# Point mutations in a minibinder against a single-stranded DNA-binding protein

The target is a single-stranded DNA-binding protein from Alteromonadales, one of a family that protects exposed DNA during replication and repair. The site consists mainly of β-strands and their connecting loops.

Target sequence: MKNLKQNLVLIAGNVSFVDIKESTQKPGEYFGNMSIAYDDGFFDKNNNNQWVERVSFIDVKVTNRFLKQCKNTFNPGDQVNIEGKLIVESWQQDGQNRKAMKVQAEKLVGHATKQEIECLKAAGLLGGNPQS

Starting binder, a helical design of 94 residues: GEDEDDREFGEEFREFFKESRKFREEYEEVMDEYYRRYFRERQRYIEENGGEYTDEDNQRVKDQLYDWLYEELLRLYKKYDIEGDPGGFVRMLQ

The binder's long second helix supplies most of the interface. It runs from the target loop around Ser23, past the target's Phe31, Phe17 and Phe57, to the strand bearing Val52. All structures and binding outcomes described here are computational predictions, not measurements. Each mutant is made from the incumbent, the best design so far, and compared with it.

## p.Glu28Tyr

Binder Glu28, in helix 2, has no stable contact with the target. With tyrosine in its place, the mutant scores far below the incumbent and cannot be placed reliably on the target. No direct contact accounts for the loss.

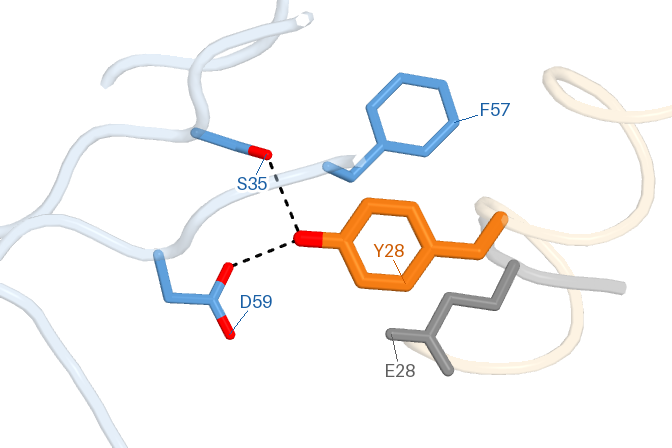
The p.Glu28Tyr site, with the old side chain in gray, the new one in orange, and target Ser35, Phe57 and Asp59 in blue. Here and below, any dashes link polar atoms that lie close in one sampled model; some don't hold up in repeat predictions, and the text doesn't count them.

## p.Glu4Asp

This mutation shortens binder Glu4, a helix 1 residue without a lasting target partner. It is predicted to be very harmful. Asp4 also lacks a partner, but binder Glu8 loses its salt bridge to target Lys26, and binder Arg21 comes near the similarly charged target Arg98. These less favorable electrostatics may contribute.

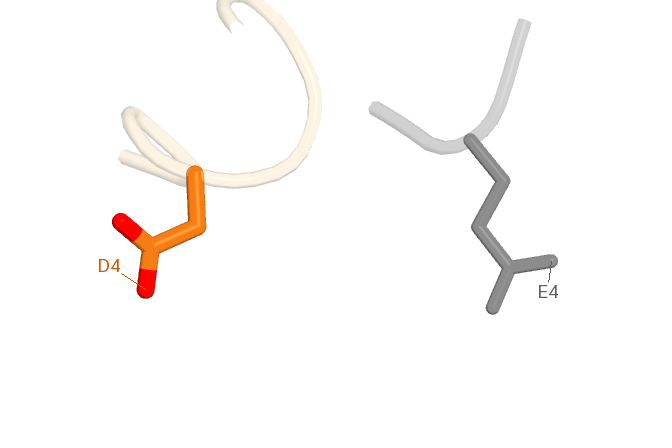
The p.Glu4Asp site, with the old binder laid onto the new pose and no target residue near enough to draw.

## p.Glu12Gln

Binder Glu12, in helix 2, hydrogen-bonds to target Ser23 and Thr24 and rests against target Phe31. Its replacement by glutamine is predicted to be harmless but no improvement, so the incumbent stays. Gln12 still bonds to Thr24 and adds a bond to the backbone of target Glu22, suggesting that a neutral amide can serve this loop in this background.

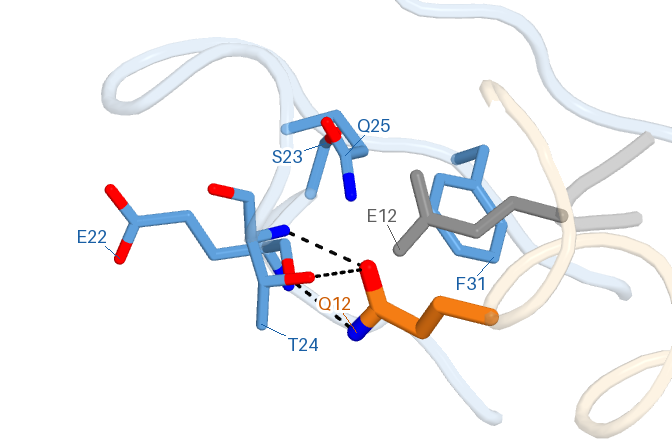
The p.Glu12Gln site with target Glu22, Ser23, Thr24, Gln25 and Phe31.

## p.Tyr35Phe

Binder Tyr35 lies in helix 2 against target Val55, and phenylalanine removes only its hydroxyl. The mutant is greatly inferior by the score, and its placement is uncertain. The hydroxyl may matter, although the contacts do not show how.

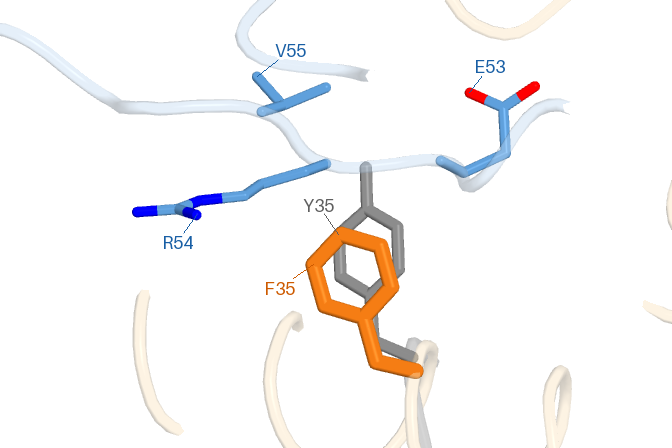
The p.Tyr35Phe mutant laid onto the earlier pose, with target Glu53, Arg54 and Val55.

## p.Tyr27Ile

From helix 2, binder Tyr27 hydrogen-bonds to target Ser16 and leans on target Phe17. The isoleucine mutant scores far below the incumbent. No dependable complex emerges, plausibly because a short, β-branched side chain offers neither the ring nor the hydroxyl.

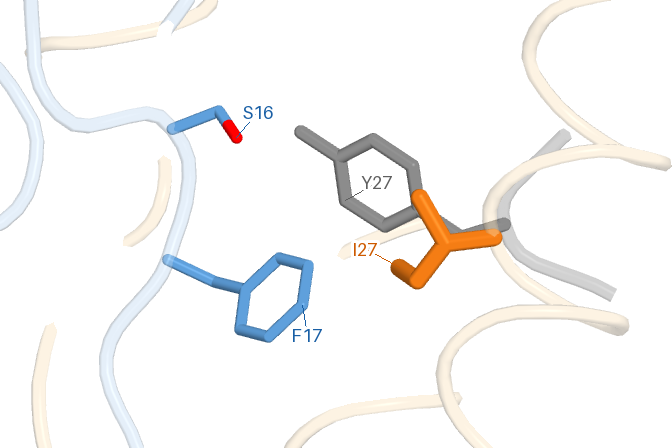
The p.Tyr27Ile site beside target Ser16 and Phe17.

## p.Tyr27Leu

Leucine next replaces binder Tyr27 opposite target Ser16 and Phe17. The mutation is predicted to be severely harmful and leaves the binding mode unresolved. Since leucine suits helices well, β-branching alone is unlikely to explain the isoleucine result.

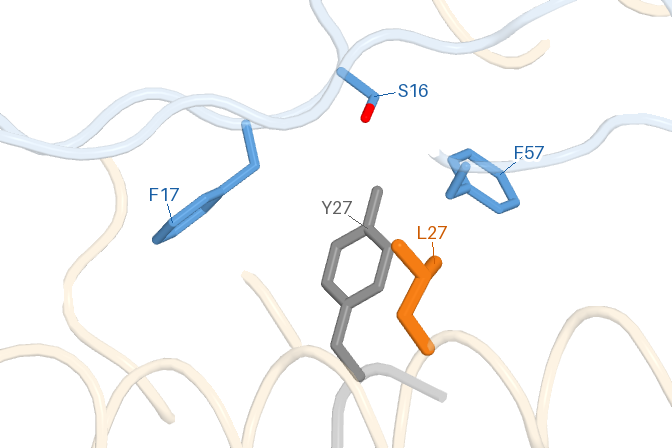
The p.Tyr27Leu site with target Ser16, Phe17 and Phe57.

## p.Phe89Gln

Binder Phe89, in helix 4, nestles against target Ser16, Phe57 and Pro76. With glutamine there, the design is far inferior by the score and has no well-defined position. A flexible polar side chain probably cannot replace the ring on this largely nonpolar patch.

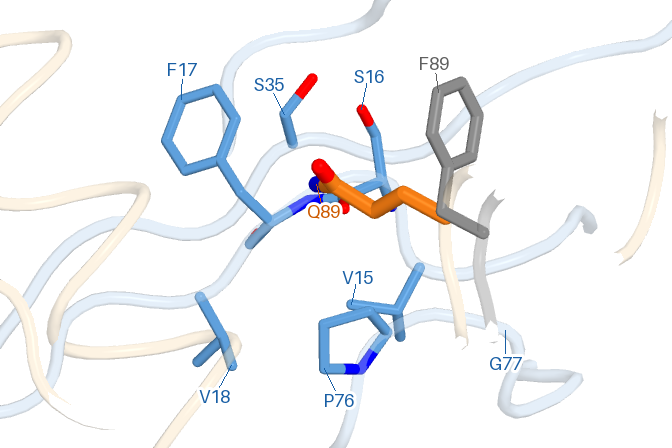
The p.Phe89Gln mutant laid onto the earlier pose, with target residues including Ser16, Phe17 and Pro76.

## p.Glu19Arg

This mutation reverses the charge of binder Glu19, a helix 2 residue with no persistent target contact. The mutant scores above the incumbent and replaces it, so Arg19 is carried forward.

The arginine forms a salt bridge with target Asp19, and the likely benefit is that a complementary charge now faces this acid. Salt bridges also appear between binder Glu12 and target Lys21, and between binder Arg21 and target Glu89. Binder Phe17 trades its contact with Glu89 for target Phe31, while some neighboring packing is lost.

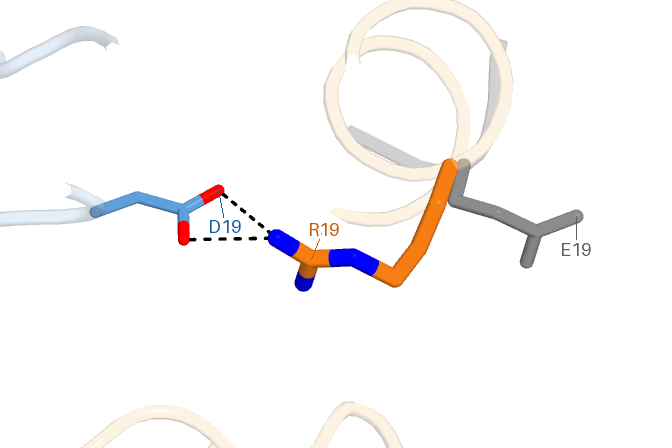
The p.Glu19Arg site with target Asp19.

## p.Glu28Tyr in the Arg19 background

Binder Glu28 still has no regular target partner when tyrosine is introduced into the new incumbent. The mutant scores far below it, with no trustworthy placement. The glutamate might support the binder's own structure, but the interface offers no explanation.

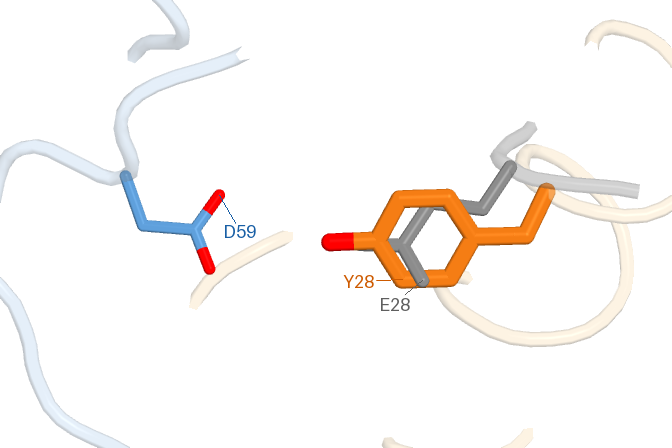
The p.Glu28Tyr mutant laid onto the earlier pose, with target Asp59.

## p.Phe9Glu

Binder Phe9, in helix 1, touches target Ser23, Lys26 and Phe31, and its backbone hydrogen-bonds to target Gln25. Glutamate here is predicted to be highly harmful. The complex becomes uncertain, perhaps because aromatic packing gives way to a charge that is costly to shield from water.

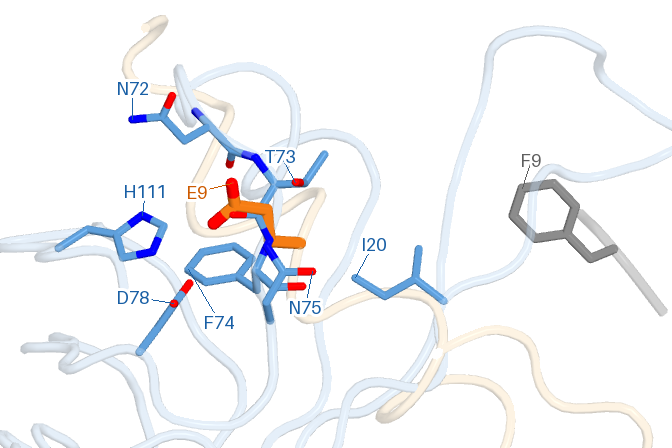
The p.Phe9Glu mutant laid onto the earlier pose, with target residues including Ile20, Phe74 and Asp78.

## p.Phe39Lys

Late in helix 2, binder Phe39 covers target Val52. The lysine mutant is much inferior by the score and finds no reliable orientation. A charged, flexible chain is presumably a poor partner for the nonpolar valine.

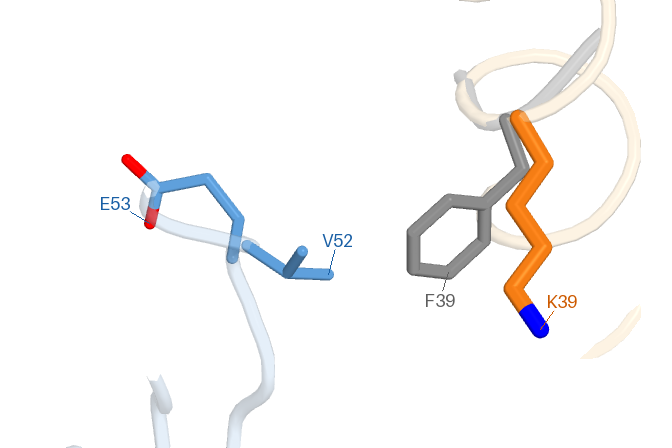
The p.Phe39Lys mutant laid onto the earlier pose, with target Val52 and Glu53.

## p.Tyr27Phe

In this incumbent, binder Tyr27 contacts target Phe17 without the earlier hydrogen bond to target Ser16. The phenylalanine mutant scores far below it and cannot be positioned with confidence. A ring alone appears insufficient, though the incumbent's contacts do not reveal why the hydroxyl is needed.

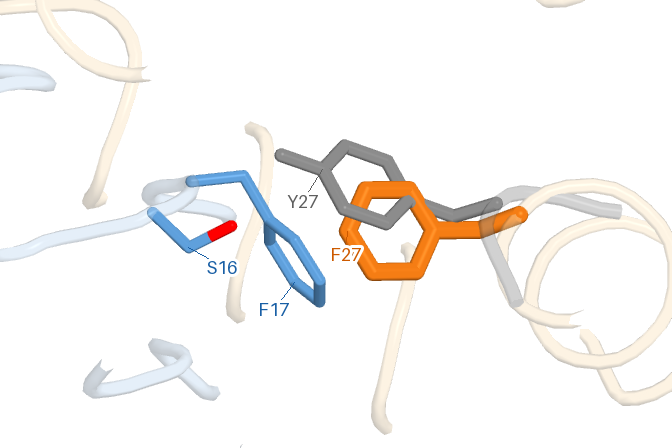
The p.Tyr27Phe mutant laid onto the earlier pose, with target Ser16 and Phe17.

## p.Glu12Gln in the Arg19 background

Binder Glu12 now pairs with target Lys21 as well as hydrogen-bonding to target Ser23 and Thr24. Here glutamine is predicted to be very harmful.

Gln12 makes the same contacts as in the earlier glutamine mutant, but it cannot keep the salt bridge, and binder Arg19 now sits near the positive Lys21. The acid may offset that repulsion, which would explain why its charge is dispensable before Arg19 is present. Tolerance of a mutation can thus depend on its neighbors.

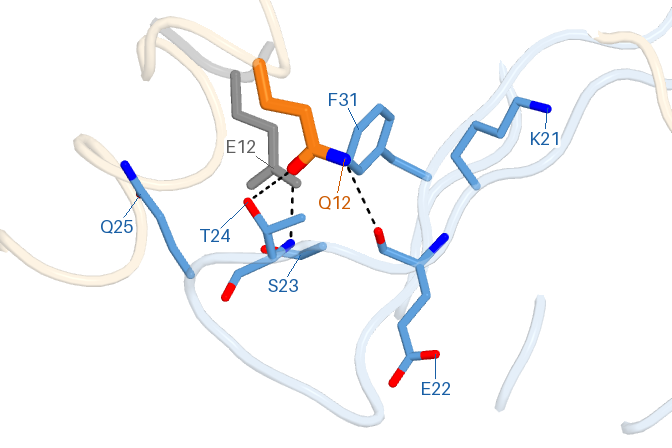
The p.Glu12Gln site with target residues including Lys21, Ser23, Thr24 and Phe31.

## p.Tyr35Leu

Leucine takes the place of binder Tyr35 against target Val55. The mutant is far inferior by the score, and its docking is ill defined. Together with the phenylalanine result, this suggests that hydrophobicity alone does not satisfy the position.

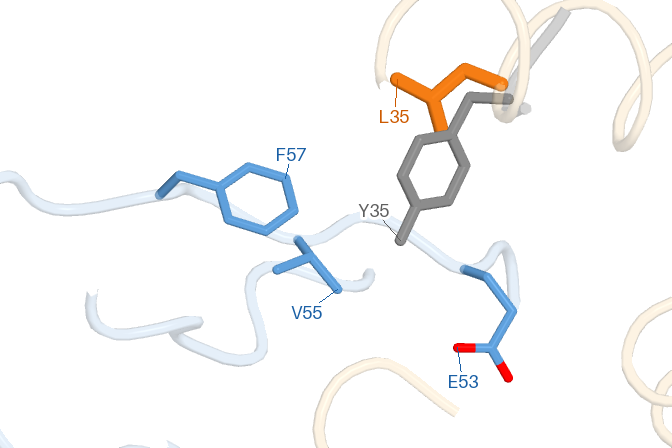
The p.Tyr35Leu mutant laid onto the earlier pose, with target Glu53, Val55 and Phe57.

## p.Ile82Lys

Ile82, in a binder loop, rests against target Asp19. The lysine mutant scores far below the incumbent and yields no convincing complex. Although lysine could in principle pair with the aspartate, it may sacrifice nonpolar packing or repel binder Arg19, which already engages that acid.

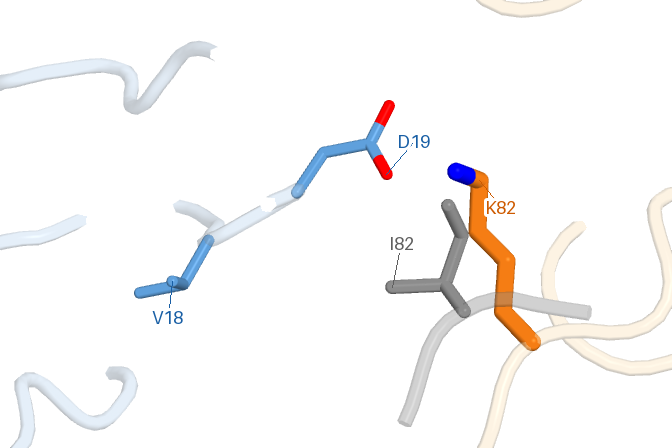
The p.Ile82Lys mutant laid onto the earlier pose, with target Val18 and Asp19.

## p.Ile82Met

The same binder isoleucine beside target Asp19 becomes methionine. The mutant scores about level with the incumbent and is not retained. Met82 preserves the contact, consistent with a position that accepts nonpolar side chains of different shapes.

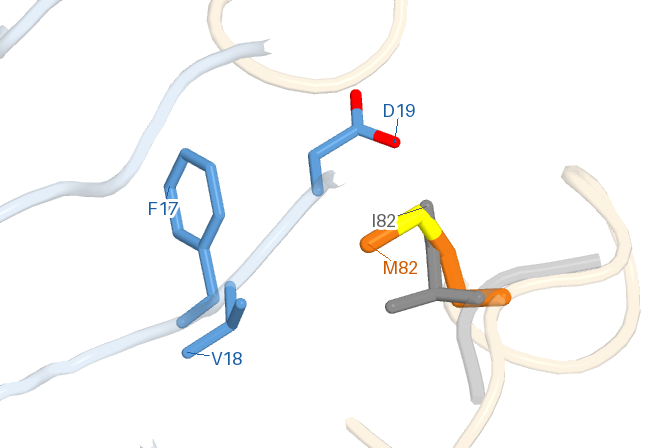
The p.Ile82Met site with target Phe17, Val18 and Asp19.

## p.Tyr27Asn

Asparagine replaces binder Tyr27, whose ring meets target Phe17. The mutation is predicted to be strongly harmful. Asn27 only grazes target Ser16 and Phe17, and binder Arg21 loses its salt bridge to target Glu89. A polar group without tyrosine's reach and aromatic surface seems inadequate.

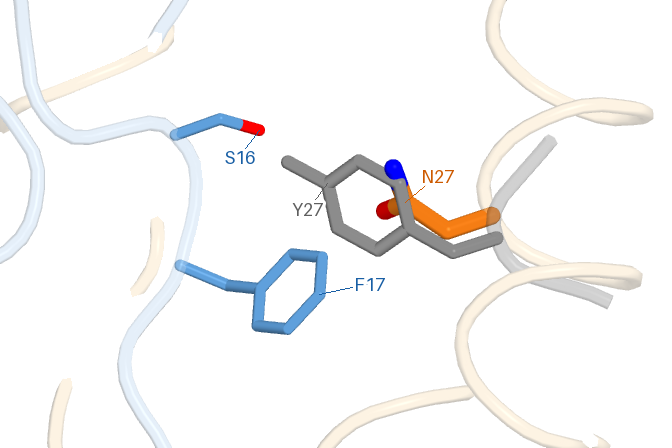
The p.Tyr27Asn site beside target Ser16 and Phe17.

## p.Phe17Met

The binder's own Phe17, in helix 2, lies against target Phe31 and Asn33. The methionine mutant is superior by the score and becomes the incumbent. Met17 makes only glancing contact with target Asn33, Glu89 and Lys102. A flexible side chain may fit more easily than a rigid ring, but the contacts do not establish the cause.

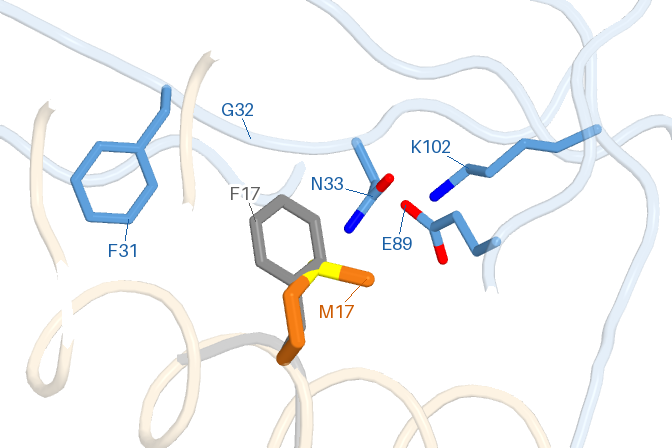
The p.Phe17Met site with target Phe31, Gly32, Asn33, Glu89 and Lys102.

## The design combining p.Glu19Arg and p.Phe17Met

The best design overall carries p.Glu19Arg and p.Phe17Met. It scores far above the starting binder, and its interface is predicted with confidence.

Final sequence: GEDEDDREFGEEFREFMKRSRKFREEYEEVMDEYYRRYFRERQRYIEENGGEYTDEDNQRVKDQLYDWLYEELLRLYKKYDIEGDPGGFVRMLQ

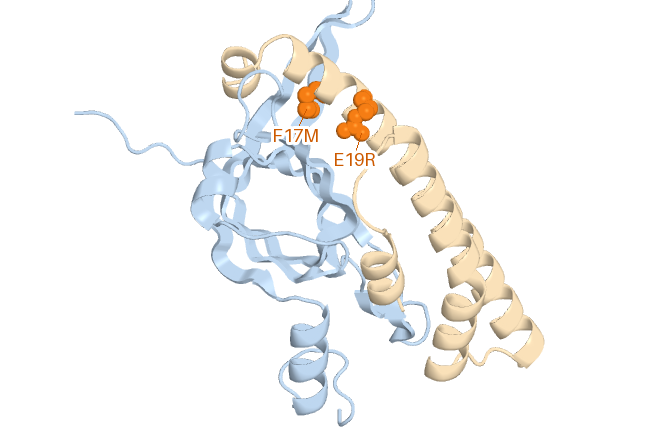
The final complex, with the target in pale blue, the binder in pale orange, and the side chains changed by p.Glu19Arg and p.Phe17Met as orange spheres.

The predictions favor a binder that lays aromatic side chains along the site: Phe9 against the target's Ser23 loop and Phe31, Tyr27 against target Ser16 and Phe17, Tyr35 and Phe39 over target Val55 and Val52, and Phe89 beside target Phe57 and Pro76. At binder positions 27 and 35, tyrosine is preferred even to phenylalanine. Position 17 instead favors methionine, and position 82 accepts isoleucine or methionine.

Among the binder's polar residues, the predictions favor arginine at 19, facing target Asp19, and with it glutamate at 12. That glutamate hydrogen-bonds to the target loop, although its salt bridge to target Lys21 is not evident in the final model. Binder Arg21, Arg24 and Lys62 pair with target Glu89, Asp59 and Glu53, respectively, but no mutant tests them.

The changes to avoid, by these predictions, are charged or polar replacements at binder positions 9, 39, 82 and 89, and loss of either Tyr27 or Tyr35. Binder Glu4 and Glu28 are also best kept, since the mutations tried there score poorly even though neither residue holds a steady contact with the target.